Our target is a type VII secretion protein from Streptococcus, or possibly one domain of it. The site in question takes in strands, a helical stretch and nearby loops, and our binder is a nanobody.

The target sequence: MKIITVGIKWREQIYDLKLPTQVSFKRVKELICESFSMMNQELPSHFDLQVTNKSIVFYDDDQIADFPLGNGDQLEIVGRKK

The starting nanobody: QVQLQESGGGLVQAGGSLRLSCAASGTNLNFSLVGWYRQAPGKERELVASIFSEDITDYADSVKGRFTISRDNAKNTVYLQMNSLKPEDTAVYYCAVDRLLLALFDEDSDYWGQGTQVTVSS

Predicted structure:
């Protein structure tokens, strides 16, 4: 199972996440939510991830391994309205 | 704090079966990468099988078709079913957990059990 380390940006902070690449985007969001819950930090009820300098749009059932993500990539949590 | 308790090792004849268990407390295994590793005397520790989520599994080539990793979320426990055992499977087997969480409380998220001996006689 391949794992990459990516930066997750929320507001003014960047956090390191070990990300198994053979998982769905939905599963990635669950991992992020669990982590932020442990930090007692609020996240938007619905959010997307934007990959810095790459035009990538994730849908819930997308597999991370199908995208050109690697170690050191940076993803930003972007809230959605509704 | 994360604690791992392994069980199910022992002595078995070639062709036999054993089931190893790894019970966890202090973490939810559903959000963790869980692996079984083994180390035979004089050899490097090697990954045998891993599981993430209910159906994302990986196996070393030497055990494919003979070993099955599985999880019981109600018991927060991961199992390794070992069938058609060979003398070459003789090793200390370790359960390891990587929590795969953001680095809230720190860098390291790896936890290891104490190991359980599996001995396969010919």
């Amino acid at each position: 199972m391949k794992i990459i380390t990516v930066g997750i940006k929320w507001r003014e902070q960047i956090y390191d996440l070990k990300l198994p690449t053979q998982v769905s985007f939905k599963r990635v969001k669950e991992l992020i939510c669990e982590s932020f819950s442990m930090m007692n930090q609020e996240l938007p009820s619905h959010f997307d991830l934007q990959v810095t300098n790459k035009s990538i749009v994730f849908y819930d059932d997308d597999q991370i391994a199908d995208f050109p993500l690697g170690n050191g990539d940076q993803l930003e949590i972007v809230g959605r309205k509704k | 704090q994360v604690q791992l308790q392994e069980s199910g090792g022992g002595l078995v004849q070639a062709g036999g079966s054993l089931r190893l268990s790894c019970a966890a407390s202090g973490t939810n295994l559903n959000f963790s990468l869980v692996g079984w590793y083994r180390q035979a005397p004089g050899k490097e520790r090697e990954l045998v099988a891993s599981i993430f989520s209910e159906d994302i599994t990986d196996y070393a080539d030497s055990v494919k078709g003979r070993f099955t990793i599985s999880r019981d979320n109600a018991k927060n426990t991961v199992y390794l079913q070992m069938n058609s055992l060979k003398p070459e499977d003789t090793a200390v087997y370790y359960c390891a957990v990587d929590r795969l969480l953001l680095a809230l409380f720190d860098e390291d998220s790896d936890y290891w059990g104490q190991g359980t001996q599996v001995t396969v006689s010919s």

Numbering runs sequentially along each chain, without an antibody scheme. All structures and changes in binding here are predictions, not measurements. Each mutant is compared with the template, the best design so far.

We begin with Ser53 to Glu in the nanobody's CDR2 and Leu100 to Phe in CDR3. The starting template has no reliable pose, so its residues have no known partners. The pair is expected to reduce affinity. The mutant cannot be placed with confidence either, leaving the cause open.

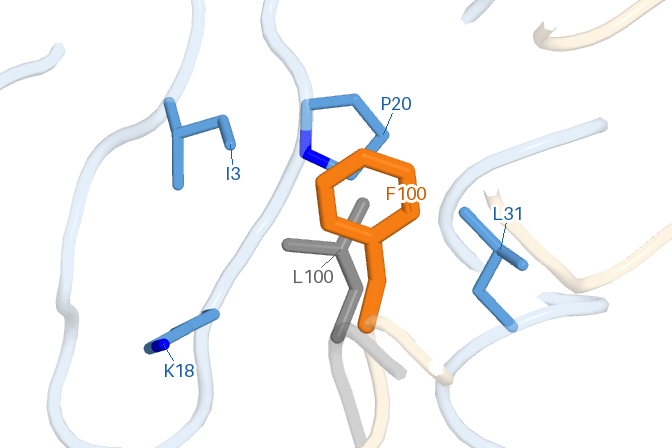
Leu100 to Phe near target Ile3, Lys18, Pro20 and Leu31, with the old side chain gray, the new one orange and target residues blue. Only one of the repeated predictions is pictured each time, with dashes for its possible hydrogen bonds; the text counts only contacts that most of the models share.

Next come Ile51 to Trp and Leu104 to Tyr. Computed affinity stays about the same. Trp51 grazes target Met1 and Tyr104 hydrogen-bonds to target Gln13, apparently to little benefit.

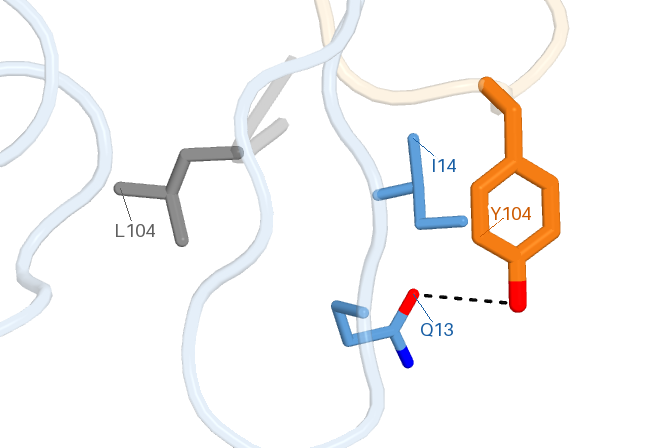
Leu104 to Tyr by target Gln13 and Ile14, with the old binder laid onto the new pose.

Now take Leu100 to Asp alone. This is computed to be unfavorable. No trustworthy pose emerges, but the position may prefer a nonpolar side chain to a short, charged one.

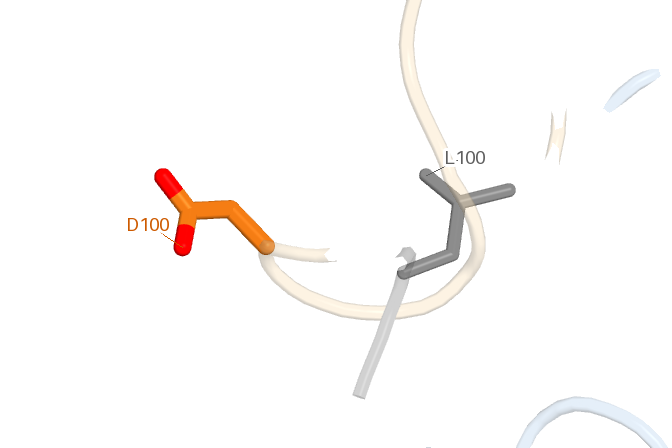
Leu100 to Asp, with the old binder overlaid on the new pose and no target residue near enough to draw.

Asn30 to Gly, in CDR1, comes with Asp106 to Glu. Together they are computed to be neutral. The Gly30 backbone hydrogen-bonds to target Arg27, which requires no side chain, and Glu106 finds no lasting partner.

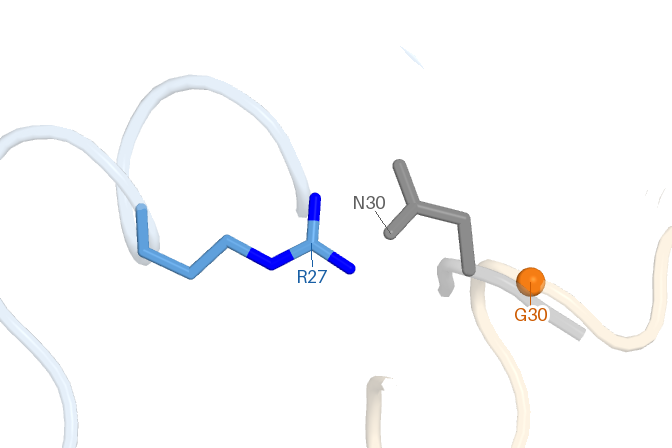
Asn30 to Gly beside target Arg27.

Another mutant combines Asn30 to Gln with Leu100 to Tyr. We expect reduced affinity, and the pose remains uncertain. Both aromatics tried at 100 have fared poorly, though neither was tested alone.

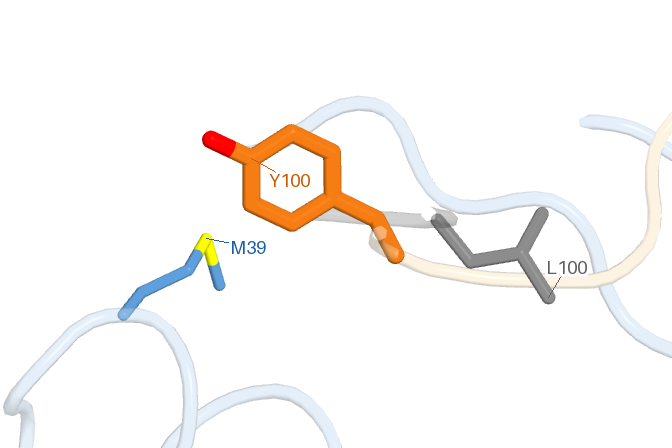
Leu100 to Tyr near target Met39, with the old binder laid onto the new pose.

What about Phe105 to Thr, in CDR3? Predicted affinity is essentially unchanged, and the threonine makes no persistent contact with the target.

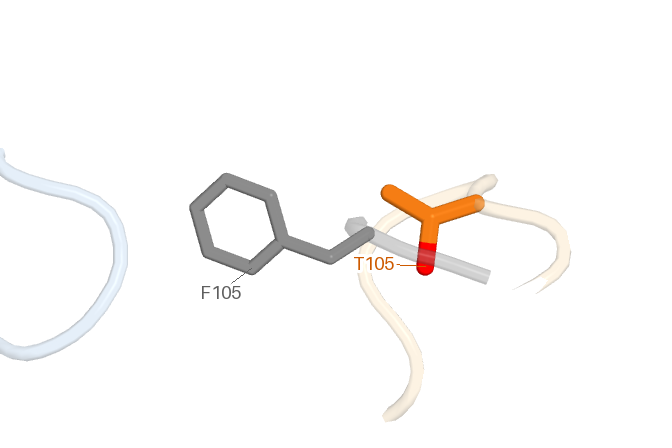
Phe105 to Thr, with the old binder overlaid on the new pose and no target residue within drawing range.

Staying in CDR3, we have Arg99 to Trp and Leu104 to Trp. These replacements are computed to be unfavorable. Without a dependable pose, we cannot say which large ring is responsible.

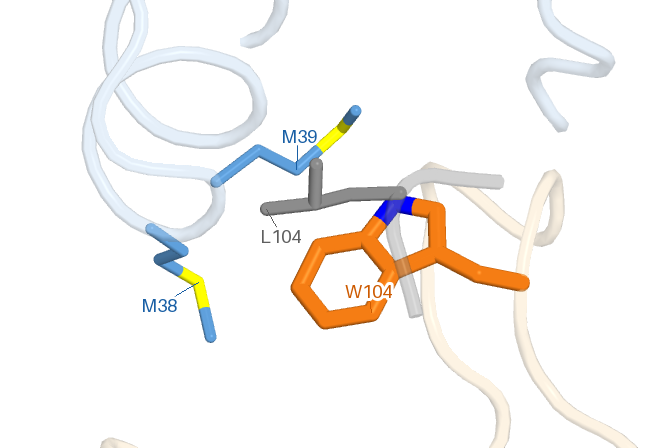
Leu104 to Trp near target Met38 and Met39, with the old binder laid onto the new pose.

Back in CDR1, we try Phe31 to His. This is expected to reduce affinity. The pose is still unsettled, but since histidine is smaller and more polar, a loss of hydrophobic surface is plausible.

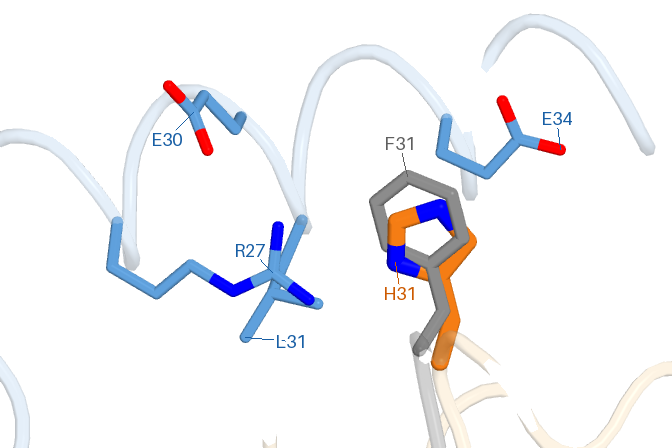
Phe31 to His among target Arg27, Glu30, Leu31 and Glu34.

Now consider Ile56 to Leu in CDR2 with Leu102 to Ile in CDR3, again with no known starting contacts. The pair is expected to enhance affinity greatly, and this mutant becomes the template. A defined pose appears: Leu56 rests against target Met1 and Gln22, and Ile102 forms a backbone hydrogen bond with the backbone of target Asp16. Isoleucine branches next to the main chain and favors extended conformations, so it may help CDR3 pair with the target strand. The two contributions cannot be separated, however.

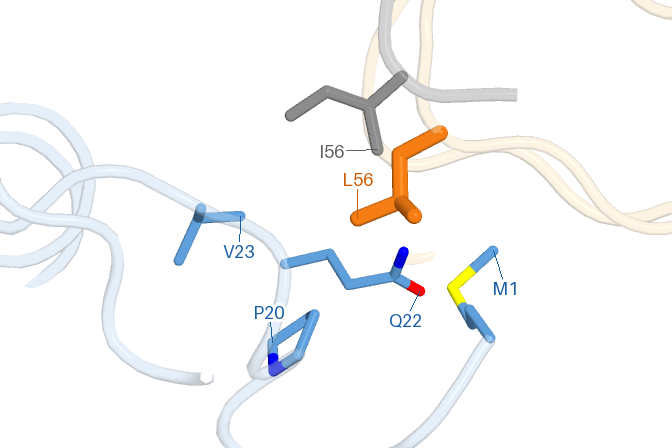
Ile56 to Leu with target Met1, Pro20, Gln22 and Val23.

From there we make Thr27 to Asp and Leu56 to Asp. The threonine brushes target Met38, and the leucine has the contacts we just saw. The computed effect is neutral. The pose shifts, with Asp56 meeting target Val23 and forming a salt bridge to target Arg27, while Asp27 has no regular partner. Nanobody Asn30 and Phe31 let go of that arginine, so gains and losses may cancel.

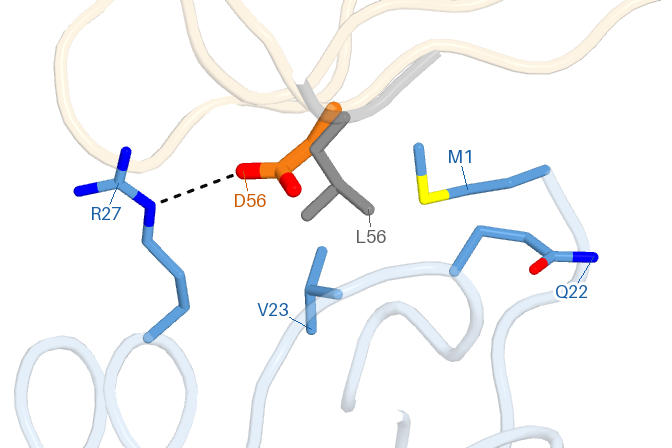
Leu56 to Asp with target Met1, Gln22, Val23 and Arg27, the old binder laid onto the new pose.

Next is Phe105 to Ser, where the phenylalanine has no stable contact. The replacement is computed to be favorable and joins the template. Serine has no stable contact either, and nanobody Leu100 loses its packing against target Leu31. The contacts do not explain this gain, and threonine here was neutral on the starting template.

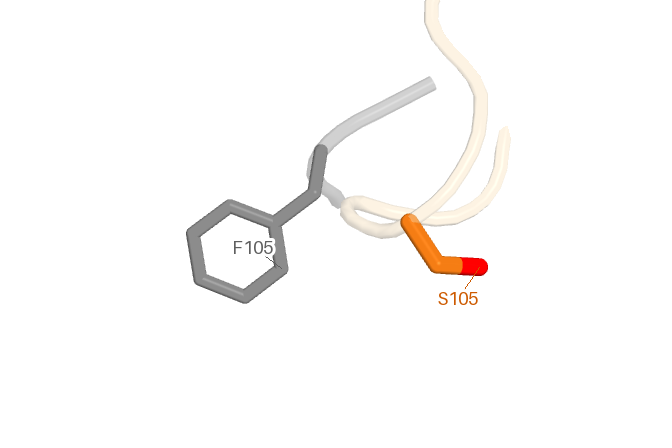
Phe105 to Ser, with no target residue close enough to draw.

Ala103 lies against target Tyr15, and we try Ala103 to Pro. No real change in affinity is expected. Proline keeps Tyr15 and also reaches target Met39, so the ring seems to fit without adding much.

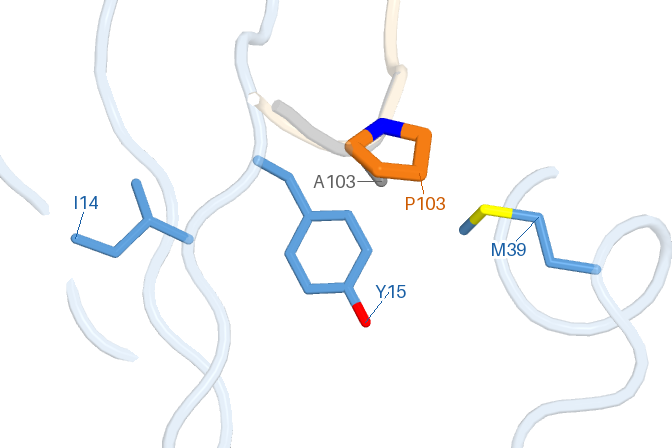
Ala103 to Pro with target Ile14, Tyr15 and Met39.

The next mutant carries Asn30 to Val, Thr57 to Phe and Leu101 to Tyr. The Asn30 backbone bonds to target Arg27, Thr57 skims target Met1, and Leu101 nestles among target Tyr15, Leu17, Ile32, Ser35 and Phe36. The set is computed to be strongly unfavorable. Val30 and Phe57 keep the old contacts, but Tyr101 only grazes target Asp16, Leu17 and Ser35, which makes it the main suspect.

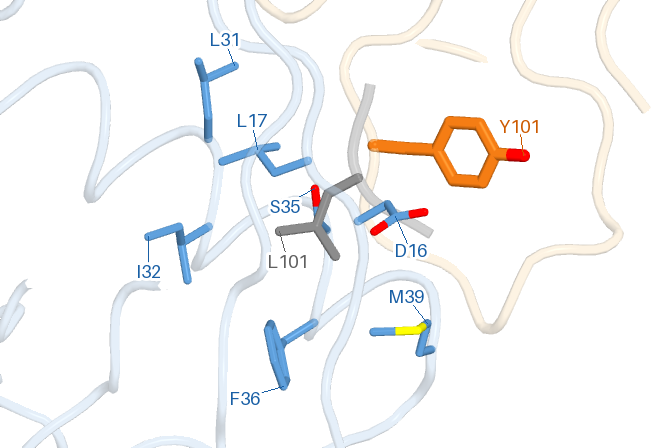
Leu101 to Tyr with target Asp16, Leu17, Leu31, Ile32, Ser35, Phe36 and Met39.

Now we see Leu101 to Tyr alone, starting from that same largely hydrophobic pocket. It is expected to reduce affinity sharply, so this replacement suffices for a large loss. Tyrosine lies against target Glu34 and Ser35 instead, and the backbone bonds from nanobody Ile102 and Leu104 to target Asp16 and Ile14 disappear. The ring is probably too bulky for the pocket and pulls CDR3 off the strand.

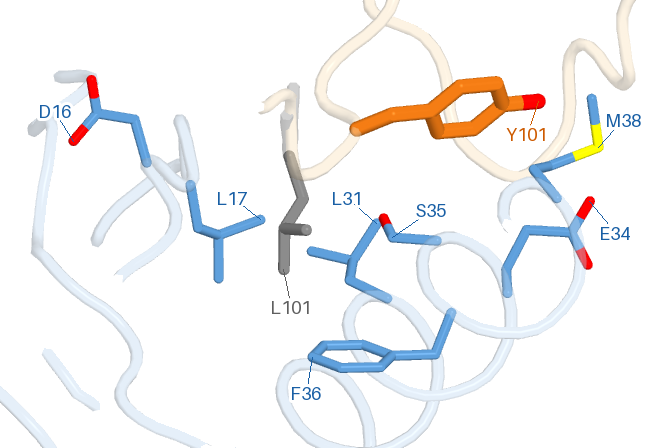
Leu101 to Tyr with target Asp16, Leu17, Leu31, Glu34, Ser35, Phe36 and Met38.

Then come Leu100 to Met, Ala103 to Pro and Leu104 to Arg. Leu100 touches target Lys18 and Pro20, Ala103 touches Tyr15, and Leu104 touches Ile14; the two leucines also bond backbone to backbone with Lys18 and Ile14, respectively. This combination is expected to enhance affinity, and all three replacements enter the template.

The old contacts at these positions survive, while Met100 adds target Leu31, Pro103 adds Met39, and Arg104 forms a salt bridge with Asp16. Nanobody Asp108 and Asp110 also pair with target Lys18, and Leu101 trades target Ile32 for Ile8. Since proline alone was neutral, methionine's flexible reach and arginine's charge are the likelier contributors, though neither is isolated.

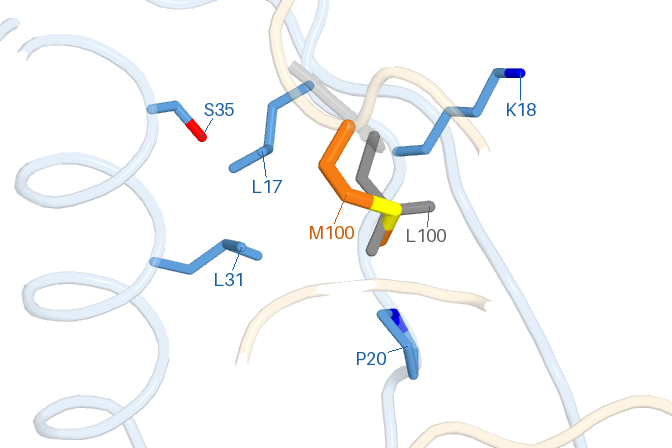
Leu100 to Met with target Leu17, Lys18, Pro20, Leu31 and Ser35.

We turn to Ile51 to Leu, Leu101 to Lys and Pro103 to Met. Ile51 brushes target Met1, Leu101 fills its pocket, and Pro103 lies on target Tyr15 and Met39. The result is computed to be unfavorable. Leu51 loses contact, and the strand pairing slips by one residue, with the backbones of 101 and 103 now bonding to target Lys18 and Asp16. Lys101 rests on target Met38, plausibly because its charge is unwelcome in the pocket.

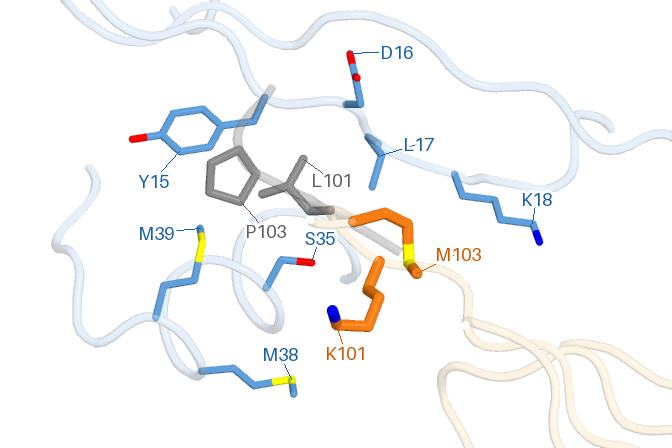
Leu101 to Lys and Pro103 to Met with target Tyr15, Asp16, Leu17, Lys18, Ser35, Met38 and Met39.

Consider Thr27 to Ser, Asp58 to Ser and Asp108 to Pro. Thr27 sits against target Met38, Asp58 touches target Met1 and hydrogen-bonds to its backbone, and Asp108 pairs with target Lys18. These are expected to reduce affinity. The serines only skim their partners, Pro108 has none, and nanobody Asp110 also loses its bridge to Lys18. The lost polar contacts are a likely cause, but we cannot apportion the effect.

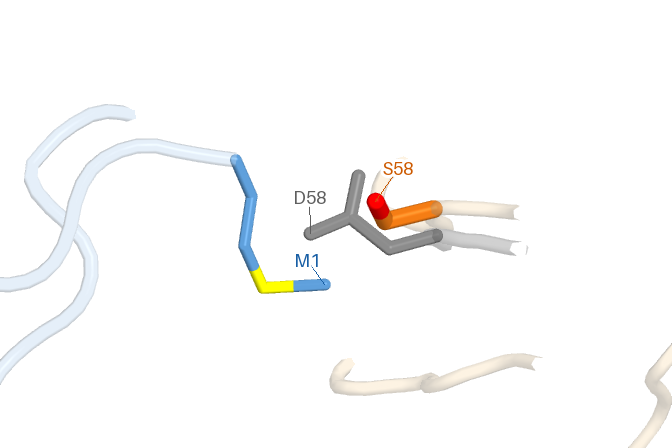
Asp58 to Ser beside target Met1.

Now take Leu33 to Ile, Ile51 to Met and Leu56 to Arg. All three original residues touch target Met1, Ile51 only lightly, and Leu56 also meets Gln22. This mutant is computed to be highly unfavorable. Ile33 moves to target Ile3, Met51 has no lasting contact, and Arg56 keeps Gln22, adding a hydrogen bond to its backbone. All three thus leave Met1, and nanobody Asp108 and Asp110 lose their bridges to target Lys18. Either loss could contribute.

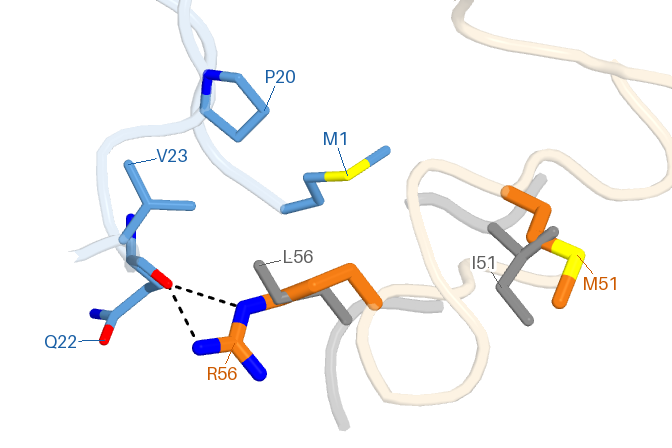
Leu56 to Arg and Ile51 to Met with target Met1, Pro20, Gln22 and Val23.

The best design therefore carries Ile56 to Leu, Leu100 to Met, Leu102 to Ile, Ala103 to Pro, Leu104 to Arg and Phe105 to Ser. It has a confidently modelled interface and is expected to have far greater affinity than the start.

Its sequence: QVQLQESGGGLVQAGGSLRLSCAASGTNLNFSLVGWYRQAPGKERELVASIFSEDLTDYADSVKGRFTISRDNAKNTVYLQMNSLKPEDTAVYYCAVDRMLIPRSDEDSDYWGQGTQVTVSS

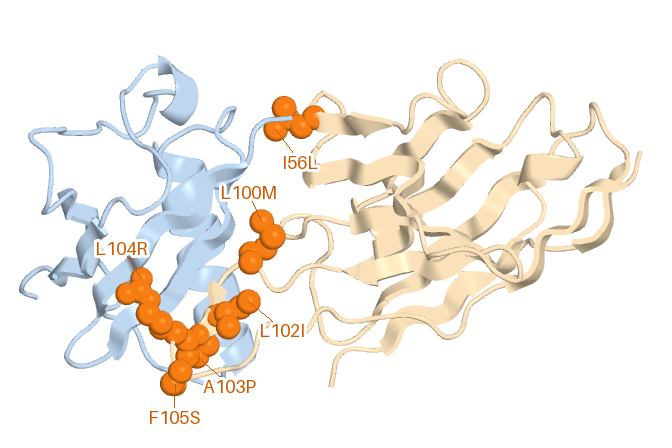
The final complex, with the target pale blue, the binder pale orange and side chains that differ from the start as orange spheres.

So what does this target want? The predictions favor a CDR3 that runs along its strand, with the backbones of 100, 102 and 104 bonded to target Lys18, Asp16 and Ile14. The clearest side-chain preference is leucine at 101, in the pocket around target Tyr15, Leu17 and Phe36. On evidence from combined replacements, they also favor methionine at 100, isoleucine at 102 and complementary charges: Arg104 facing target Asp16, and Asp98, Asp108 and Asp110 facing target Lys18. Alanine and proline both suit 103, and serine is preferred to phenylalanine at 105.

Outside CDR3, the favored design sets Phe31 against the target helix and surrounds target Met1 with Leu33, Leu56 and Asp58. The predictions argue against tyrosine at 101, aspartate at 100 and histidine at 31. More tentatively, they advise avoiding lysine at 101, aromatics at 100, and replacements that give up the contacts with target Met1 or Lys18.